The target is type III pantothenate kinase from Coriobacteriia.

Target sequence: MVAAKHSYGPPFLIIDCSMTVNCAVVDDEGTFLGGLIAPGISLSTQTLFQAAARLPMVSMSAPKSLIGKNNVESIRAGIVMGEVARIDGLIDMIRRELGYETKIILTGEDARMLAPLLAHDVTVDETLTMRGLKLLHAANRK

Starting nanobody, numbered sequentially along the chain rather than by an antibody scheme: DVQLQASGGGSVQAGGSLRLSCVASQNNPFLGVAGWYRQVPGSQRERVALIRFDIIAYAGSVEGRFTISRDNAKNSIYLQMNNLKPEDSAVYYCRASGGEDYWGQGTQVTVSS

The predicted pose of the binder on its target:
């Protein structure tokens, strides 16, 4: 989190798209307000594969169509575009709660695949780590 | 195997307009997610427009001036650029994503003051 404050200047959102999706919110004064956590593409894919033994393990990339014609296409469309829709929607909801615009920084193993699909302008920065985010969460524990 | 050919760039005075075209050689790759990017030498490419199924988004710096569109019958996407400014000068690239990720070769846009 400290590296992002120096590199980007507040306010900003950091969204780490890895096994989980972790969003950290930094207000216009540079204060870490908190964030949200959700399962990411990898975890969602693993959960789906484990829950339905006949479904294939599918590599994640942008789908050609939202309406899949087979299991591979359907899983890719649902998981990838579902994540895209969720991230877009969460950004909108967070900005609405804040009452102002923010920079959006995307990181994590899925960031480069997701970034071109998002409706929002984002900056990909793979140098940011969840270690900084965890330290900020620990500092907020009272 | 799919080739994207971008065209329509050129030189124009500030306030002018240009229309960029991007044609795919086969298997219309623009049905899913497509976009236009631009790059000034020494900088990273930045996205200026996105067409994602039926959703369209623009970079803030071009919103209201640029319009992306798609013509599935011609395997093409377009970028209509109005009220051009010197800071719009760049090489413009089309992109198509969907299974595979394809880039056009670029077309130069130069806007003089």
């Amino acid at each position: 989190m400290v590296a992002a404050k120096h590199s980007y200047g507040p306010p900003f959102l950091i969204i780490d798209c890895s096994m989980t999706v972790n969003c950290a919110v930094v207000d216009d004064e540079g204060t870490f307000l908190g964030g949200l956590i959700a399962p990411g593409i990898s975890l969602s894919t693993q959960t789906l594969f484990q829950a339905a033994a006949r479904l294939p393990m599918v590599s994640m990339s942008a789908p050609k169509s939202l309406i899949g014609k087979n299991n591979v296409e359907s899983i890719r469309a649902g998981i990838v575009m579902g994540e895209v829709a969720r991230i877009d929607g969460l950004i909108d909801m967070i900005r609405r709660e804040l009452g102002y615009e923010t920079k959006i920084i995307l990181t994590g193993e899925d960031a480069r695949m997701l970034a071109p699909l998002l409706a929002h302008d984002v900056t990909v920065d793979e140098t940011l780590t969840m270690r900084g985010l965890k330290l900020l969460h620990a500092a907020n524990r009272k | 195997d799919v080739q994207l050919q971008a065209s329509g760039g050129g030189s124009v005075q500030a306030g002018g307009s240009l229309r960029l075209s991007c044609v795919a050689s086969q298997n219309n790759p623009f049905l899913g997610v497509a976009g236009w990017y631009r790059q000034v030498p020494g900088s990273q490419r930045e996205r200026v427009a996105l067409i994602r199924f039926d959703i369209i988004a623009y970079a803030g710096s071009v919103e209201g001036r640029f319009t992306i569109s798609r013509d599935n019958a011609k395997n093409s996407i377009y970028l209509q650029m109005n009220n051009l400014k010197p800071e719009d000068s760049a090489v413009y690239y089309c992109r198509a994503s969907g299974g595979e990720d394809y880039w056009g070769q670029g077309t130069q846009v130069t806007v003089s003051s």

Every structure and effect described here comes from comparing computed models, not from measurement.

The first variant, Arg52Leu, comes out far behind the starting design in predicted affinity. The binder's Arg52, in CDR2, packs against target Met81 and Val84, forms a salt bridge with Asp88 and hydrogen-bonds to the backbone of Leu117. With leucine there, the model finds no reliable binding position. Leucine can pack but has neither charge nor a side-chain hydrogen-bond donor, so the lost polar contacts are a likely cause.

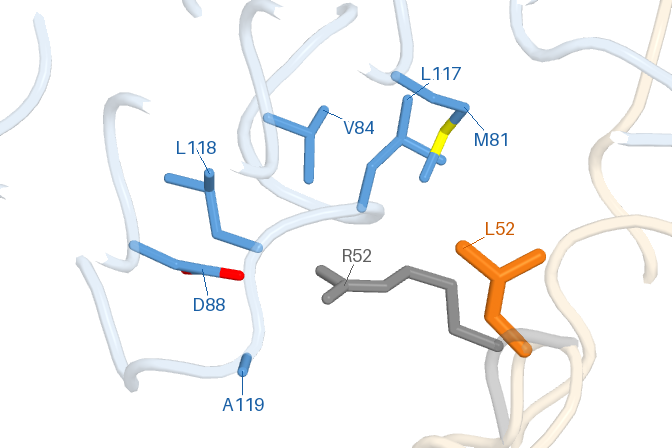
Arg52Leu laid onto the earlier pose near target Met81, Val84, Asp88 and Leu117, with the old side chain gray, the new one orange and target residues blue. The close-ups each come from a single predicted structure, whose polar contacts are dashed; the discussion ignores those that don't recur across predictions.

Within the binder, Gly98Ile does not appreciably alter predicted affinity. This CDR3 glycine only grazes the target loop at Ala62, Pro63 and Lys64. Isoleucine packs against Lys64, and the backbone of binder Gly99 gains a hydrogen bond to target Ser61. New contacts need not bring a net benefit, and the starting design remains the baseline.

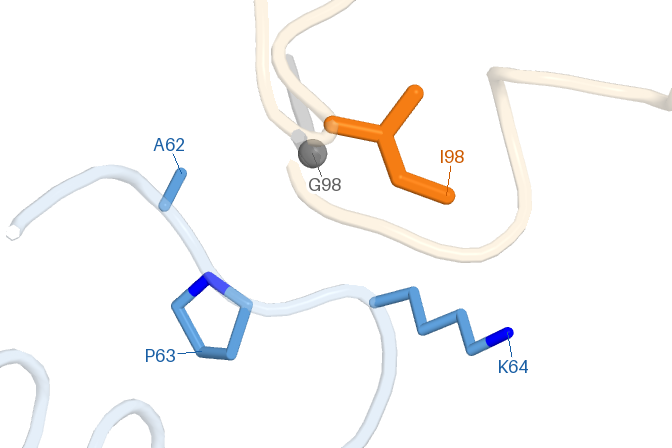
Gly98Ile beside target Ala62, Pro63 and Lys64.

With Ala57Tyr in place, binding is predicted to be stronger than for the baseline. Both side chains at this CDR2 position pack against target Ala119, but the ring may cover it more fully. Elsewhere, the binder's framework residue Arg47 trades its hydrogen bond to the backbone of target Pro116 for packing and a backbone hydrogen bond with Asp121, while binder Ser97 comes to rest on Pro116. Tyr57 is carried forward.

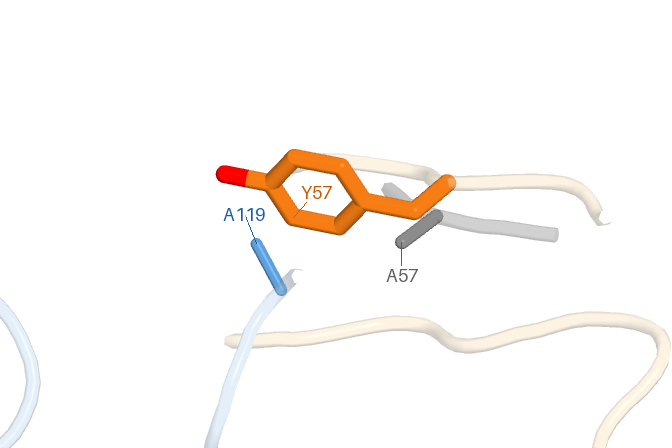
Ala57Tyr beside target Ala119.

The Arg52Leu/Gly99Ile variant, set against this new baseline, comes out behind in computed affinity. It gives up Arg52's contacts with target Met81, Asp88 and Leu117, along with the backbone-to-backbone hydrogen bond between Gly99 and target Ala62. The nanobody settles in a different pose, with Leu52 on target Phe12 and Ile99 on Asn140. The two effects cannot be separated here, though the earlier Arg52Leu result suggests that losing the arginine is enough to unsettle the original pose.

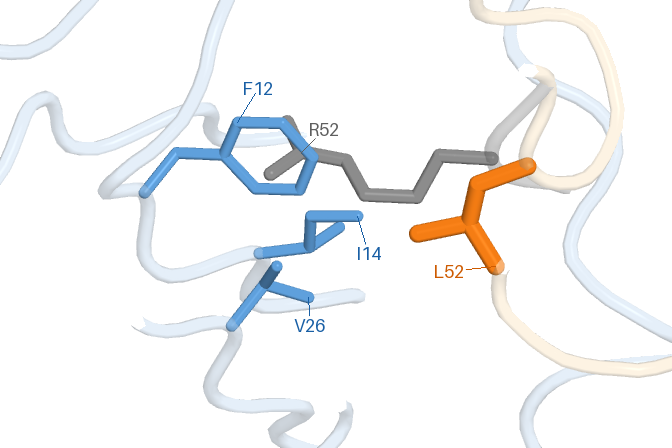
Arg52Leu, with the old binder laid onto the new pose, near target Phe12, Ile14 and Val26.

The Val33Phe/Ser97Val pair increases the binder's predicted affinity. In CDR1, Val33 packs only on target Leu117, whereas phenylalanine also reaches Ala62 and Met81. In CDR3, Val97 merely brushes Ala62, Pro116 and Leu117, where serine packed on Pro116. Binder Arg47 regains its bond to the Pro116 backbone and replaces its earlier Asp121 contacts with a salt bridge. A ring spanning three nonpolar residues is an appealing explanation, but neither mutation is tested alone. Both join the baseline.

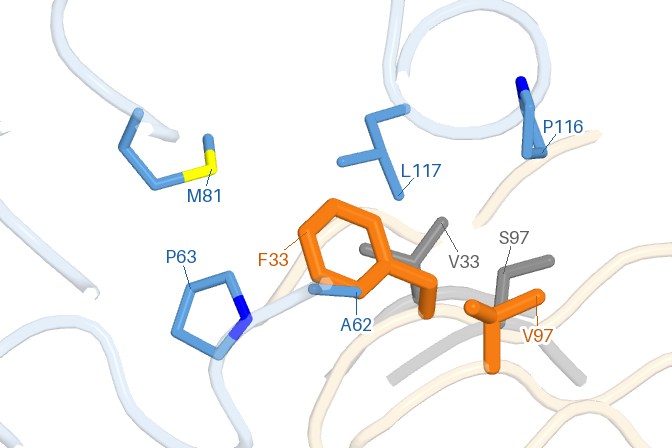
Val33Phe/Ser97Val among target Ala62, Pro63, Met81, Pro116 and Leu117.

With Leu50Glu, modelled binding is far weaker than for the baseline. Leu50, in CDR2, makes only glancing contact with target Pro116, Leu117 and Leu118, yet the glutamate variant has no dependable pose. A carboxylate may be costly beside these nonpolar residues, or the leucine may support neighboring binder side chains.

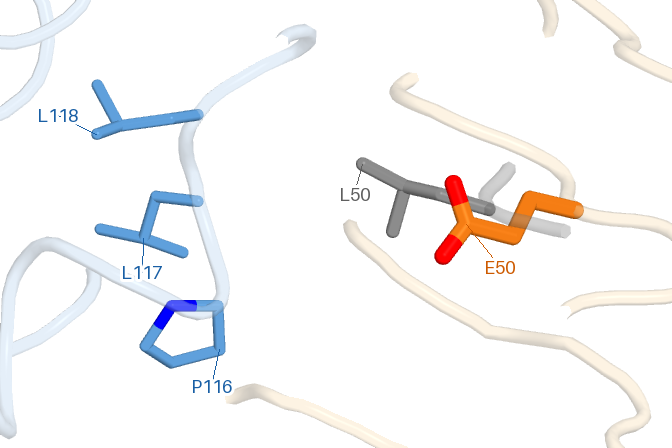
Leu50Glu near target Pro116, Leu117 and Leu118.

The expected affinity of Phe53Trp/Val97Gln falls far behind the baseline. Tryptophan packs on the same target residues as the CDR2 phenylalanine it replaces, namely Ser65, Leu66 and Met81, and glutamine keeps valine's faint contacts. The losses lie elsewhere: binder Phe33 leaves target Ala62, and the salt bridge from binder Arg47 to Asp121 disappears. A bulkier ring or a polar group beside nonpolar residues could shift the fit, but the blame cannot be assigned to either alone.

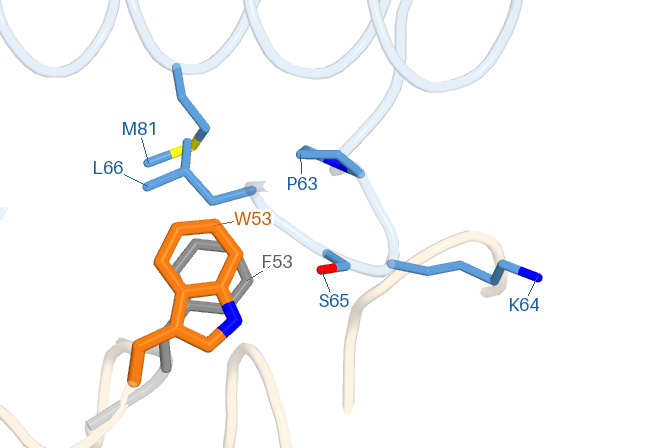
Phe53Trp beside the target's Pro63 to Leu66 loop and Met81.

The Leu50Val/Gly98Arg pair sharply decreases predicted affinity. Both original residues touch the target only lightly, Leu50 around Leu117 and Gly98 around Pro63, and the variant yields no trustworthy complex. Valine is shorter than leucine and may leave a gap, while arginine brings positive charge near target Lys64. Either could be responsible.

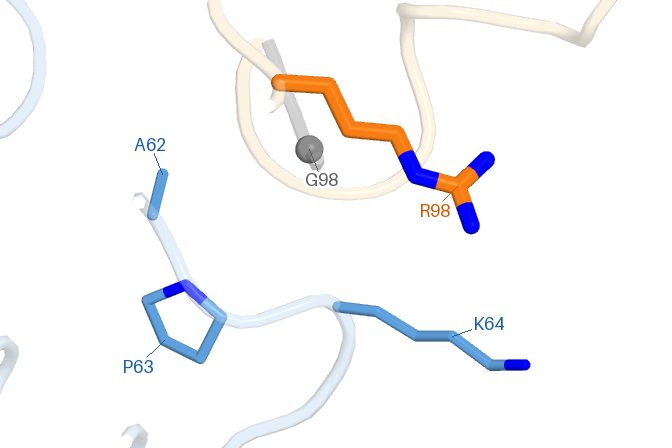
Gly98Arg near target Ala62, Pro63 and Lys64.

With Arg52Lys in place, binding is computed to be much weaker than for the baseline. Lysine keeps the positive charge, yet the model no longer places the nanobody reliably. Arginine's longer side chain ends in a flat guanidinium group with several hydrogen-bond donors, which probably lets it engage target Asp88 and the Leu117 backbone at once. Charge alone appears insufficient.

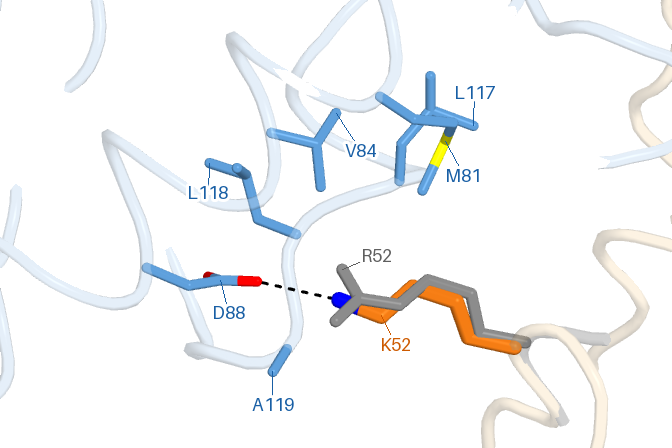
Arg52Lys near target Met81, Val84, Asp88 and Leu117.

The Tyr57Ala variant, which restores the original residue, comes out far behind the baseline in predicted affinity. Alanine still packs on target Ala119, so the identity of the contact does not explain the drop. Still, the substitution has now been made in both directions, and both comparisons favor tyrosine, perhaps because it buries more surface.

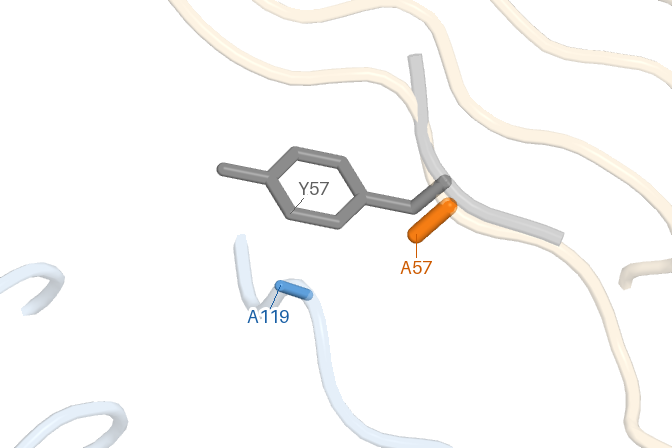
Tyr57Ala beside target Ala119.

Within the binder, Leu50His greatly decreases modelled affinity. A polar ring replaces the leucine that skims target Pro116, Leu117 and Leu118, and no convincing pose remains. Glutamate, histidine and valine, the last in a double mutant, have all fared badly here. This suggests that leucine's particular shape and nonpolar character matter more than its light contacts imply.

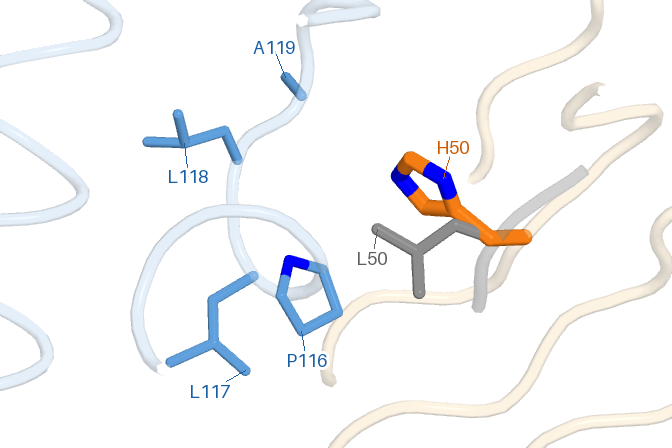
Leu50His near target Pro116, Leu117, Leu118 and Ala119.

With Phe53Met, predicted binding is far weaker than for the baseline. Methionine keeps the packing on target Ser65 and Leu66 but loses Met81. The salt bridge from binder Arg47 to Asp121 and the hydrogen bond from binder Gly99 to Ala62 also vanish. A flexible chain seems a poor substitute for a rigid ring spanning the target's loop and helix. Tryptophan's result, though confounded by a second mutation, cautions that not every ring may serve.

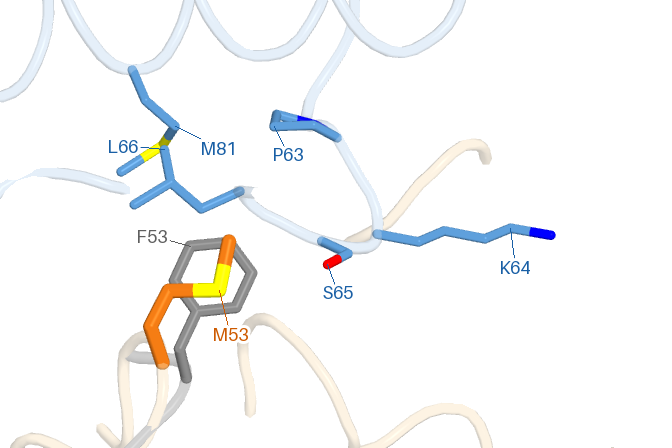
Phe53Met beside the target's Pro63 to Leu66 loop and Met81.

The Ile55Asp variant comes out ahead of the baseline in computed affinity. Neither side chain at this CDR2 position makes lasting contact with the target, so the contacts offer no explanation. Aspartate might suit an exposed site or favor the loop's bound shape, but that is conjecture. Asp55 is carried forward.

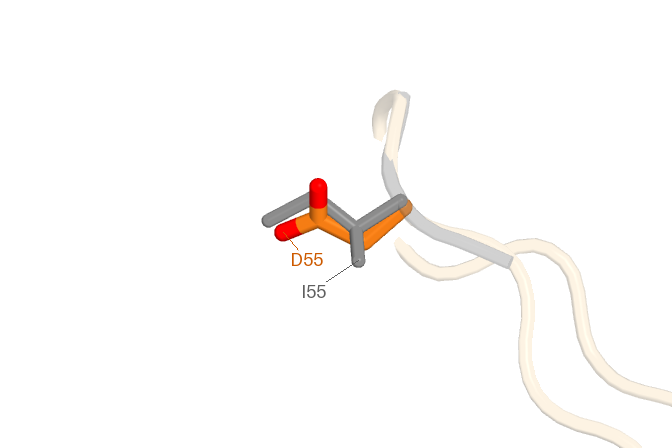
Ile55Asp, with no target residue close enough to be drawn.

The Phe30Lys mutation decreases the binder's expected affinity. Phe30, in CDR1, has no persistent target contact, and lysine just grazes target Lys64. Bringing like charges together may be unfavorable, or the phenylalanine may help organize its own loop. The baseline keeps Phe30.

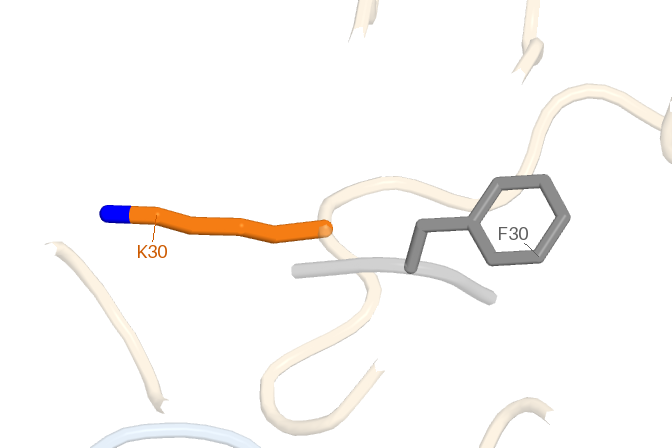
Phe30Lys, with the old binder laid onto the new pose and no target residue close enough to be drawn.

With Asp54Ser in place, predicted binding is about the same as for the baseline. Neither residue at this CDR2 position engages the target consistently, which fits a site that tolerates either small polar side chain. The mutation is not kept.

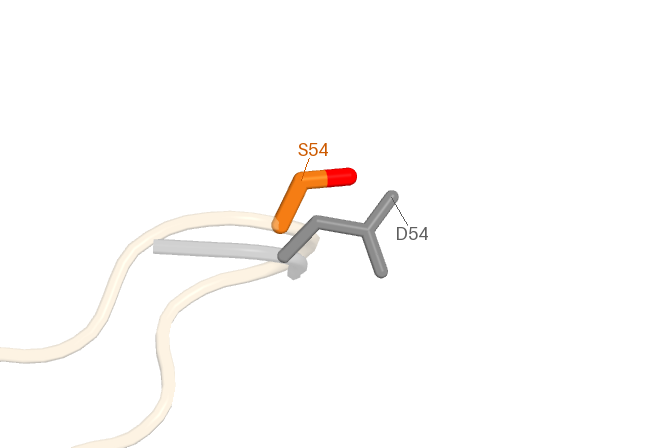
Asp54Ser, with no target residue close enough to be drawn.

The best design overall carries Val33Phe/Ile55Asp/Ala57Tyr/Ser97Val. It is predicted to bind far more strongly than the starting nanobody, with a confidently modelled interface.

Final sequence: DVQLQASGGGSVQAGGSLRLSCVASQNNPFLGFAGWYRQVPGSQRERVALIRFDDIYYAGSVEGRFTISRDNAKNSIYLQMNNLKPEDSAVYYCRAVGGEDYWGQGTQVTVSS

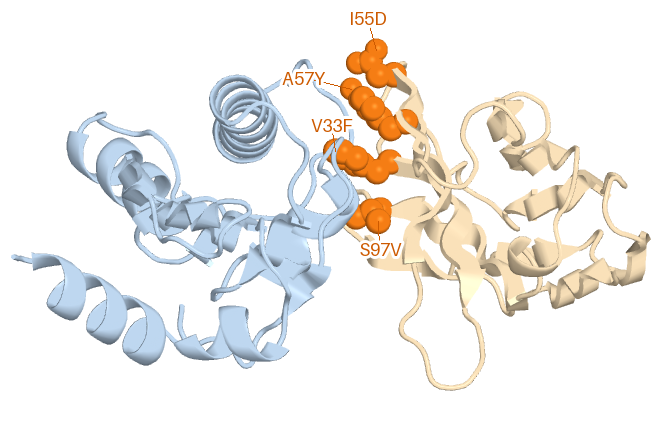
The whole final complex, with the target pale blue, the binder pale orange and the side chains that differ from the start as orange spheres.

For this target, the predictions favor polar anchors surrounded by aromatic packing. Binder position 52 calls for arginine, which links target Asp88 to the Leu117 backbone. Binder Arg47 hydrogen-bonds to the backbone of Pro116, Leu118 and Ala119, Arg95 packs on Pro116, and Gly99 pairs backbones with Ala62, although none of these three is mutated alone. Among the rings, Phe53 covers target Ser65, Leu66 and Met81, and Tyr57 covers Ala119. Phe33, favored together with Val97, reaches target Ala62, Pro63, Met81 and Leu117 in the final model.

The models also favor Leu50, Asp55 and Phe30 in the binder, despite their having little or no target contact. They argue against leucine or lysine at 52, methionine at 53, alanine at 57, and charged or polar side chains at 50. More tentatively, they discourage placing positive charge near the target's Lys64.